# Mutating an antibody Fv against a bacterial DUF3768 domain-containing protein

Target sequence: MPDANTAKIAALNDRARQRLDHCRWILTQGVLSCDPLTVAELLIAVEDFDGFTPDNDPYAEHDCGVIKLSGNTFFWKFDYYDLDLQMHSPDPSDPAVTARVLTIMLADEY

Starting Fv, with VH and VL each numbered sequentially: VH: QVQLVQSGAEVKKPGASVKVSCKASGYKFTYNLFNWVRQAPGQGLEWIGVIIESYGLVWLDQKFKDRVTITVDKSTSTAYMELSSLRSEDTAVYYCARIELGDTPRDYWGQGTLVTVSS VL: EIVLTQSPATLSLSPGERATLSCRASESLTDNDNQYVNWFQQKPGQPPKLLIHAASTLESGVPSRFSGSGSGTDFTLTISSLEPEDFAVYFCQQYGNSSETFGGGTKVEIK

Folding the sequences together gives this model.
């Protein structure tokens, strides 16, 4: 059972990934070099991702995932920065001090 | 029933700009590709670019990179393609087209917009 | 940029004959067993219509006399027995990278 802070982080990550709250989205050059249809399908798959398990998400933060699509393997992950994007967030569970960044990349770019 | 309705024909002088609109109705979009393709009289099809509607991500053919802007207004379900520094060889029918993602993919095309560039 | 070369430019045939249309790419359009090729039909005064996606998959409502095949750099559209409505221009399209390219078209005309 995740603690209250972890559950709050997971909820904030889910909302940002589902585009219910704002965050900064970064697609790597490798992703942007794929065909646009694959990129569109990938963005849908990230938004709709619900494949968290104890094995792939042991801390229950919902902060990364793997997507296999069109014969490629993609990886998405959150990083938490302060609002100036200079340092780590002082408290990832507090959106008032956190800039959430969602990066989507090819698995071999990780 | 998906419909794409484009703005009307335009006559322009060389050096001007044209902005073609394409209004979508009859479906929910957030993830579909919205293509722009042109066809000069008696010629083949030429891809201009594509936008992912919900994210505003744009890819352009390199020959249009400096002259084309593709945008979407989600509130009106309308896509736009603006071509600047028009030349006589830009005379063509401009089509918008979308690809519907899913188990039964389909293409939908606008009726075309004739842009004539004459001195 | 990937260049698509369609041949022949014009194919003059009679109803009931077999039409074979070629599309050759300057680079392979096969990746992870996916074929990044579509085929479109265009009749005068109309926008194009998708016939085949992924080289060989017929779109819903397309008659079974149409078929697509190929891999790598060589792709073929076949119409097994031409009907009057099949006399049109056919375009191949690639979408295997961050750009999309059309071939120059093959006009299938009545002999």
């Amino acid at each position: 059972m995740p603690d209250a802070n972890t559950a709050k982080i997971a909820a904030l990550n889910d909302r940002a990934r589902q585009r219910l709250d704002h965050c900064r989205w970064i697609l790597t050059q490798g992703v942007l070099s794929c065909d646009p249809l694959t990129v569109a399908e990938l963005l849908i798959a990230v938004e709709d991702f619900d494949g968290f398990t104890p094995d792939n998400d042991p801390y229950a933060e919902h902060d990364c995932g793997v997507i296999k699509l069109s014969g490629n393997t993609f990886f998405w992950k959150f990083d938490y920065y302060d609002l100036d994007l200079q340092m780590h967030s002082p408290d990832p569970s507090d959106p008032a001090v956190t800039a959430r960044v969602l990066t989507i990349m090819l698995a071999d770019e990780y | 029933q998906v419909q794409l309705v484009q703005s009307g024909a335009e006559v322009k002088k060389p050096g001007a700009s044209v902005k073609v609109s394409c209004k979508a109705s009859g479906y929910k979009f957030t993830y579909n590709l919205f293509n722009w393709v042109r066809q000069a009289p008696g010629q083949g099809l030429e891809w201009i670019g594509v936008i992912i509607e919900s994210y505003g991500l744009v890819w352009l053919d390199q020959k249009f990179k400096d002259r084309v802007t593709i945008t979407v207004d989600k509130s009106t379900s309308t896509a736009y393609m603006e071509l600047s520094s028009l030349r006589s060889e830009d005379t063509a029918v401009y089509y918008c087209a979308r690809i519907e993602l899913g188990d039964t993919p389909r293409d939908y095309w606008g009726q075309g917009t004739l842009v004539t560039v004459s001195s | 940029e990937i260049v698509l070369t369609q041949s022949p430019a014009t194919l003059s045939l009679s109803p009931g004959e077999r039409a074979t249309l070629s599309c050759r790419a300057s680079e392979s359009l096969t990746d992870n067993d996916n074929q990044y090729v579509n085929w479109f039909q265009q009749k005068p005064g109309q926008p194009p219509k998708l016939l085949i996606h992924a080289a060989s998959t017929l779109e819903s409502g397309v008659p079974s006399r149409f078929s697509g095949s190929g891999s790598g750099t060589d792709f073929t559209l076949t119409i097994s027995s031409l009907e009057p409505e099949d006399f049109a221009v056919y375009f191949c399209q690639q979408y295997g990278n961050s750009s999309e390219t059309f071939g120059g078209g093959t006009k299938v005309e009545i002999k």

All structures and changes in binding described here come from prediction, not experiment.

## 1. What does VH L33N with VL N32R/Y36G do?

In the starting template, VH L33 rests on target P36, L37 and A40. VL N32 hydrogen-bonds to the backbone of target G71, and VL Y36 grazes target D35 and S70.

Computed binding drops sharply. The candidate has no reliable pose, so its contacts cannot be read. Making a hydrophobic contact polar may hurt, but any of the mutations could be responsible.

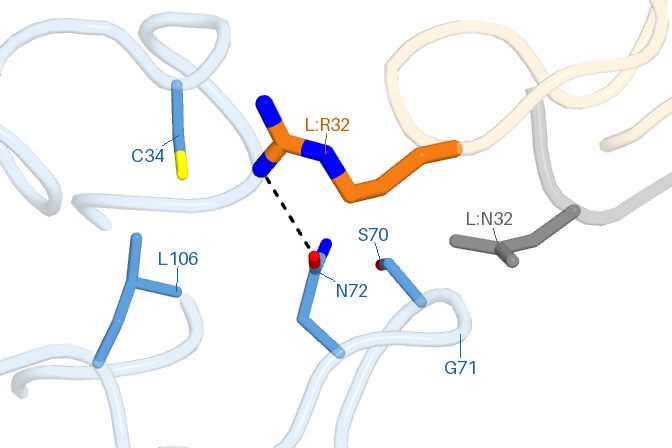
VL N32R near target S70, G71 and N72, with the old side chain gray, the new one orange and target residues blue. The close-ups each come from a single predicted structure, whose polar contacts are dashed; the text counts only contacts that most of the models share.

## 2. How does VH L33Y/S54G with VL Y36H fare?

VH L33 and VL Y36 have the contacts just described, and VH S54 makes a backbone hydrogen bond to target R19.

The candidate comes out behind in the prediction. VH Y33 keeps only target A40, VH G54 merely brushes target R19, and VH W59 loses its hydrogen bond to the backbone of target L32. These losses probably outweigh the gains, which include a hydrogen bond from VL H36 to target D35.

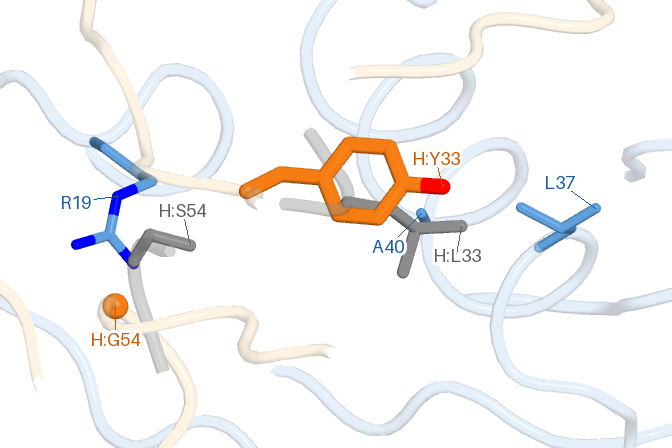
VH L33Y/S54G with target R19, L37 and A40, the old binder overlaid on the new pose.

## 3. What comes of VH Y31E/L33I/L101F?

VH Y31 lies against target I44 and hydrogen-bonds to target E47. VH L33 and L101 share target L37 and A40, with VH L101 also reaching target E41.

The predicted loss is large. VH E31 forms a salt bridge with target R19 in place of the tyrosine's contacts, VH I33 shifts to target A40 and I44, and VH F101 leaves target A40. VH Y55 and W59 also lose hydrogen bonds, suggesting a disturbed fit along the target helix.

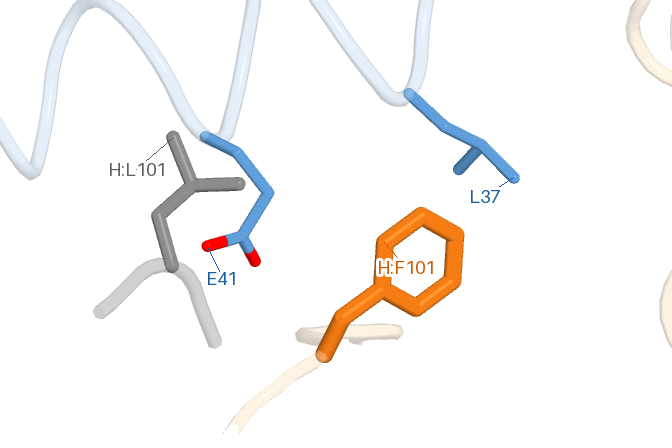
VH L101F with target L37 and E41, the old binder overlaid on the new pose.

## 4. What happens with VH L33F and VL G96K/N97R?

VH L33 meets the helix at target P36, L37 and A40. VL G96 skims target D35, and VL N97 skims target S33 through P36.

Predicted affinity falls steeply, and no dependable pose emerges. All the replacements are larger, so crowding is a plausible cause.

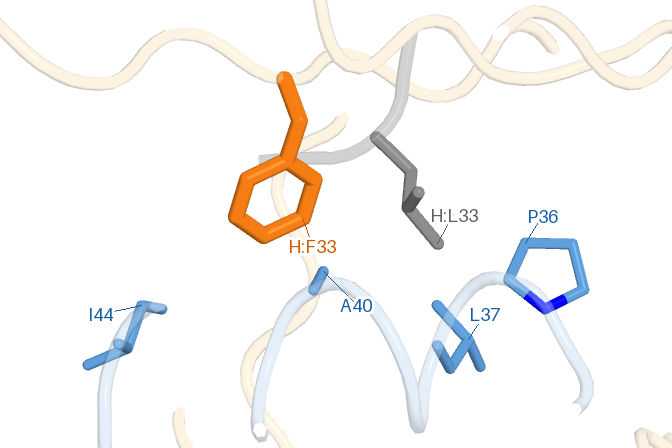
VH L33F with target P36, L37, A40 and I44.

## 5. What does VL Y36K do alone?

This CDR-L1 tyrosine has only glancing contact with target D35 and S70.

Computed binding goes up. VL K36 forms a salt bridge with target D35, and pairing that loop aspartate with a positive charge likely explains the gain. This candidate becomes the template.

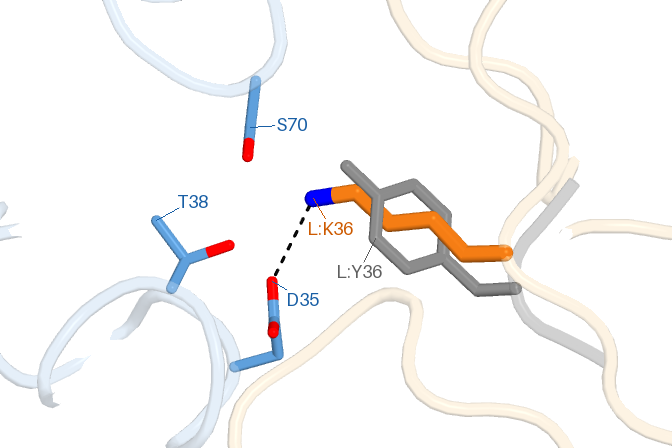
VL Y36K with target D35, T38 and S70.

## 6. Where does VH L33P with VL D31T/N97V lead?

In this template, VH L33 contacts target L37, VL D31 hydrogen-bonds to target N72, and VL N97 lightly touches target S33 through P36.

The modelled interface deteriorates badly, leaving no trustworthy pose. Proline may distort CDR-H1, though its effect cannot be separated from the VL mutations.

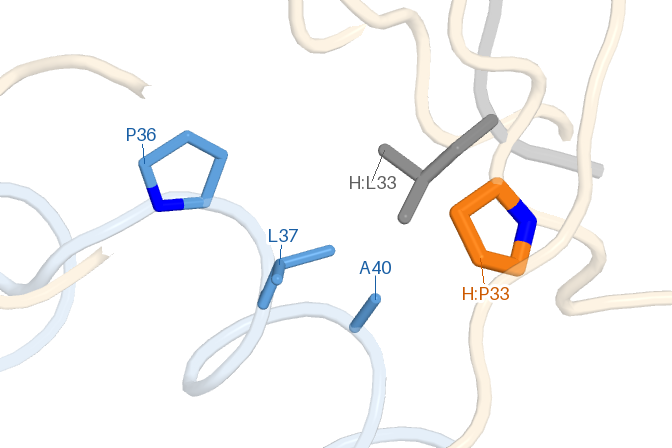
VH L33P with target P36, L37 and A40.

## 7. What is the effect of VL N32D?

VL N32 sits against target G71 and hydrogen-bonds to its backbone.

Predicted affinity holds about steady, and the template stays. VL D32 loses the bond and only grazes the glycine, so that bond seems to contribute little.

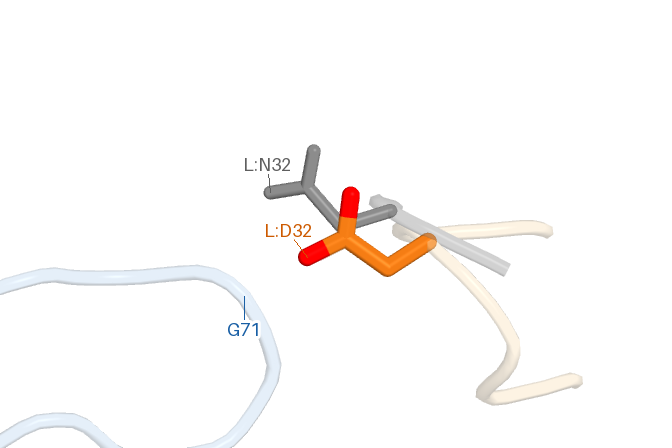
VL N32D beside target G71.

## 8. How does VH S54R compare?

VH S54, in CDR-H2, hydrogen-bonds through the backbone to target R19.

Computed binding is essentially unchanged, so the mutation is not kept. VH R54 makes a salt bridge with target E47, VH Y55 trades target R19 for L20 and E47, and VH L57 reaches target W25. VH I52 loses target V39, and the gains and losses may simply cancel.

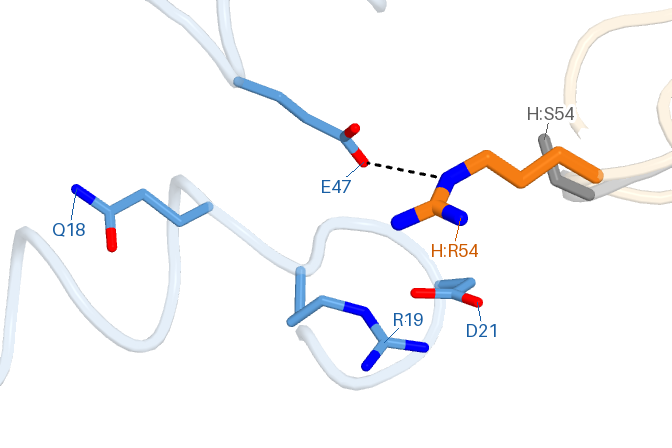
VH S54R with target Q18, R19, D21 and E47.

## 9. What follows from VL N97G?

VL N97, in CDR-L3, brushes target S33, C34, D35 and P36.

The result is a predicted loss. VL G97 retains faint contact with target D35 and P36, while VH W59 loses its hydrogen bond to the backbone of target L32. Glycine's flexibility may loosen the loop and unsettle its neighbours.

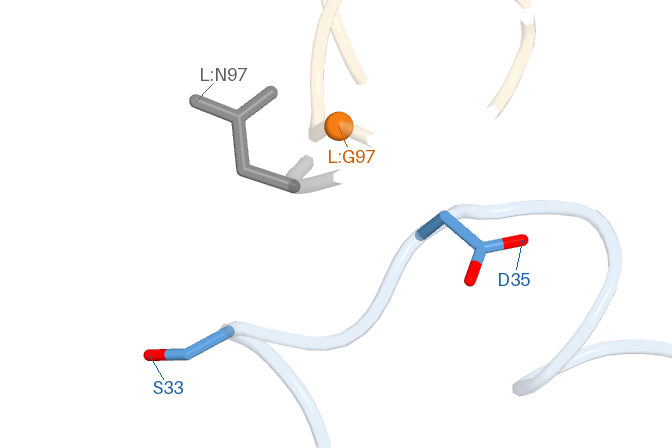
VL N97G with target S33 and D35.

## 10. What does VH I52G with VL D31M/E100S do?

VH I52 covers target V39 and A40, VL D31 hydrogen-bonds to target N72, and VL E100 lies against target P36.

The candidate comes out far behind in the prediction. VH G52 and VL S100 make no lasting target contact, VL M31 only skims target S70 and N72, and VH W59 again loses its hydrogen bond. Stripping cover from the hydrophobic helix is a likely contributor.

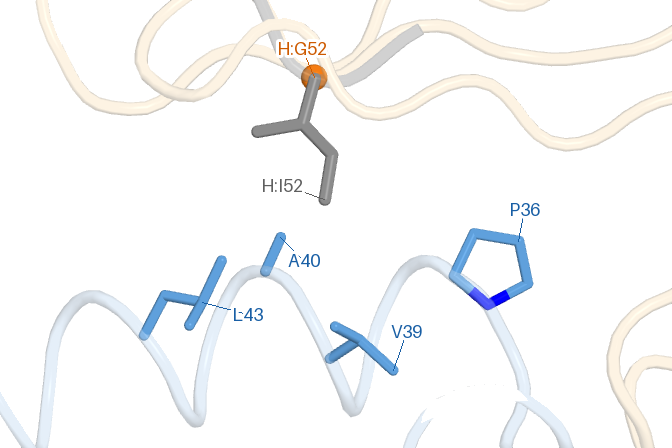
VH I52G with target P36, V39, A40 and L43.

## 11. What about VH I99M?

This CDR-H3 isoleucine just reaches target L37.

Predicted affinity barely moves, and the template stands. Methionine makes the same marginal contact, so either hydrophobic side chain appears to serve.

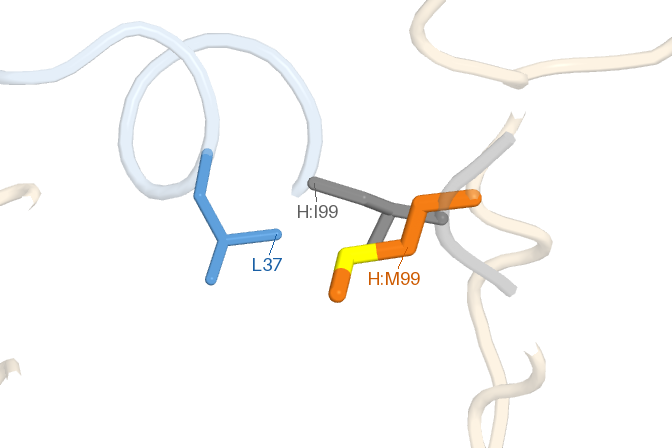
VH I99M beside target L37.

## 12. How does VH L33P/I52T with VL N32M turn out?

VH L33 contacts target L37, VH I52 contacts target V39 and A40, and VL N32 hydrogen-bonds to the backbone of target G71.

Computed binding goes down heavily, with no credible pose. Since losing the VL N32 bond costs little in candidate 7, suspicion falls more on the VH mutations, although methionine is untested alone.

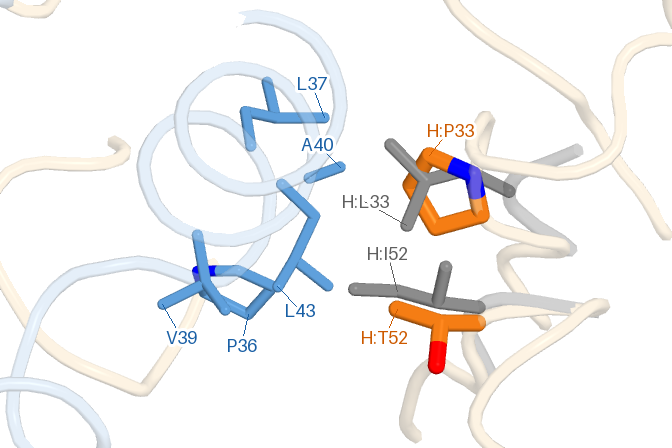
VH L33P/I52T with target P36, L37, V39, A40 and L43.

## 13. What results from VH S54R/T104K with VL G96V?

VH S54 has its backbone hydrogen bond to target R19. Neither VH T104 nor VL G96 touches the target consistently.

The modelled interface improves, making this the new template. VH R54 now bridges both target D21 and E47, and its neighbours rearrange as in candidate 8. VL V96 grazes target D35, while VH K104 makes no stable contact. Because VH S54R alone is neutral, the gain seems to need at least one companion, perhaps to help position the arginine indirectly.

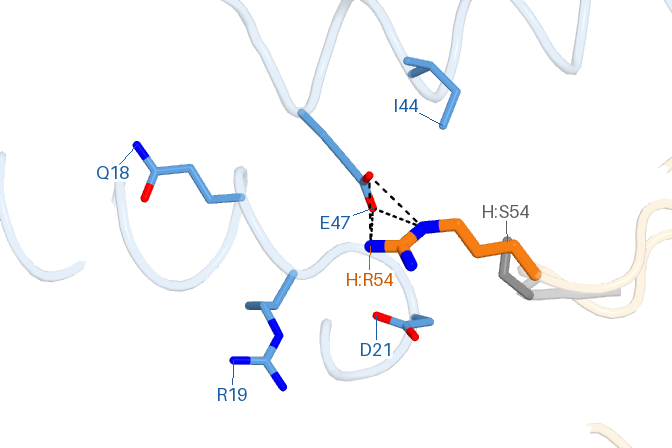
VH S54R with target Q18, R19, D21, I44 and E47.

## 14. What does VL K36L/V96I/S98T change?

VL K36 holds the salt bridge with target D35, VL V96 brushes the same aspartate, and VL S98 rests on target S33.

Predicted affinity falls. VL T98 keeps its contact, but VL L36 and I96 lose theirs, and VL N34 no longer hydrogen-bonds to the backbone of target S70. Given candidate 5, the missing salt bridge is the likeliest cause.

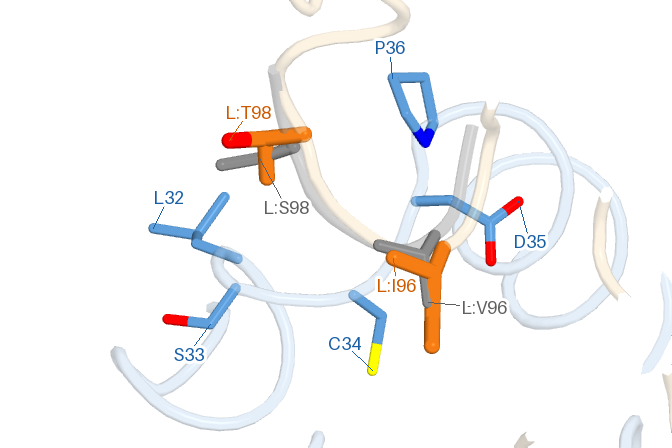
VL S98T/V96I with target L32, S33, C34, D35 and P36.

## 15. How does VH Y31H/P105A/D107N perform?

VH Y31 now lies against target A40 and I44. VH P105 and D107, in CDR-H3, have no persistent target contact.

This candidate comes out ahead in the prediction and becomes the template. VH H31 keeps target I44, VH I52 regains target V39, and VH A105 and N107 still make no lasting contact. The contacts explain little here. Removing a negative charge may suit this acidic target, or CDR-H3 may settle differently.

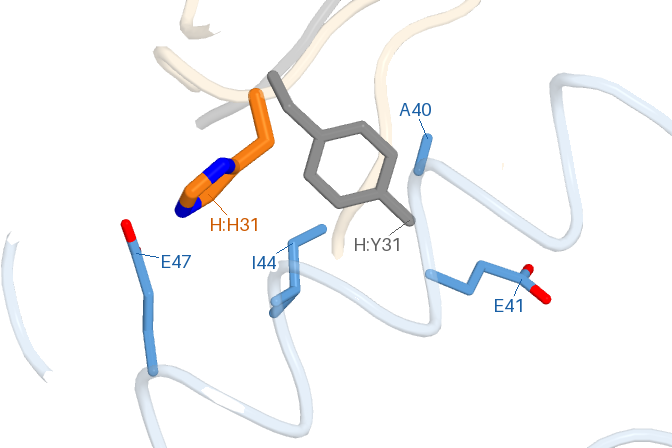
VH Y31H with target A40, E41, I44 and E47.

## 16. What happens with VL N97T?

VL N97 still skims target S33 through P36.

Computed binding stays about level, and the asparagine is retained. Like glycine in candidate 9, threonine touches only target D35 and P36, yet without the penalty. Having a side chain to restrain the loop may matter more than these faint contacts.

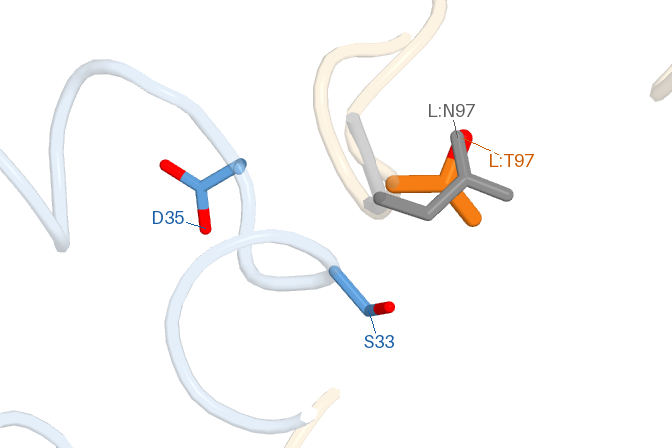
VL N97T with target S33 and D35.

## 17. What is the effect of VH L57V?

VH L57 lies on the strand residues W25 and L27 of the target.

There is no clear predicted change, so the template remains. Valine keeps both contacts, suggesting that a smaller hydrophobic residue suffices. VH W59 gains contact with target L32 and VL S98 a backbone hydrogen bond with target S33, without evident benefit.

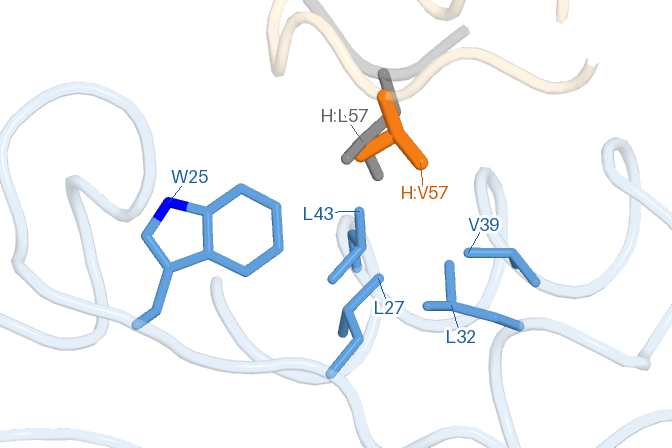
VH L57V with target W25, L27, L32, V39 and L43.

## Which design ranks highest, and what does this target want?

Candidate 15 is the best overall, with a confidently modelled interface and predicted binding far above the start. It carries VH Y31H/S54R/T104K/P105A/D107N and VL Y36K/G96V.

Final sequence: VH: QVQLVQSGAEVKKPGASVKVSCKASGYKFTHNLFNWVRQAPGQGLEWIGVIIERYGLVWLDQKFKDRVTITVDKSTSTAYMELSSLRSEDTAVYYCARIELGDKARNYWGQGTLVTVSS VL: EIVLTQSPATLSLSPGERATLSCRASESLTDNDNQKVNWFQQKPGQPPKLLIHAASTLESGVPSRFSGSGSGTDFTLTISSLEPEDFAVYFCQQYVNSSETFGGGTKVEIK

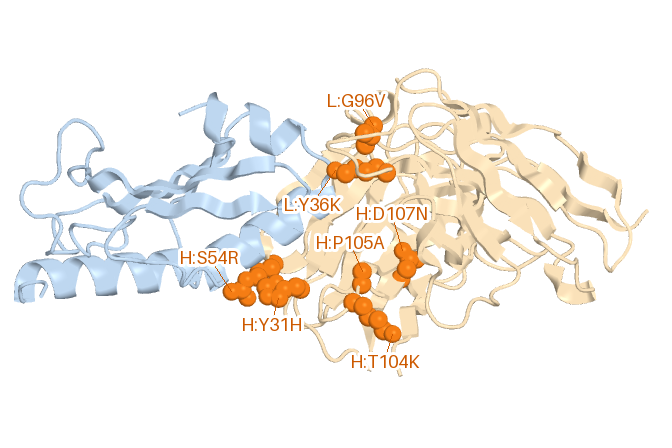
The final complex, with the target pale blue, the binder pale orange and side chains that differ from the start as orange spheres.

The predictions favor hydrophobic cover over the target helix from P36 to I44, supplied by VH L33, V50, I52, W59 and L101, with VH H31 against target I44. Beside it, the aromatic VH Y55 meets target L20, W25 and L43 and hydrogen-bonds to target E47, while leucine or valine at VH 57 covers target W25 and L27.

Around this core, they favor positive side chains facing target acids. Lysine at VL 36, paired with target D35, is the clearest case. Arginine at VH 54 reaches target D21 and E47 but comes out ahead only alongside other mutations.

They disfavor glycine at VL 97 and combinations that remove VL K36, shrink VH I52 or break the hydrogen bond from VH W59 to target L32. VH L33 is also best left alone: every candidate replacing it shows a predicted loss, although none changes it in isolation.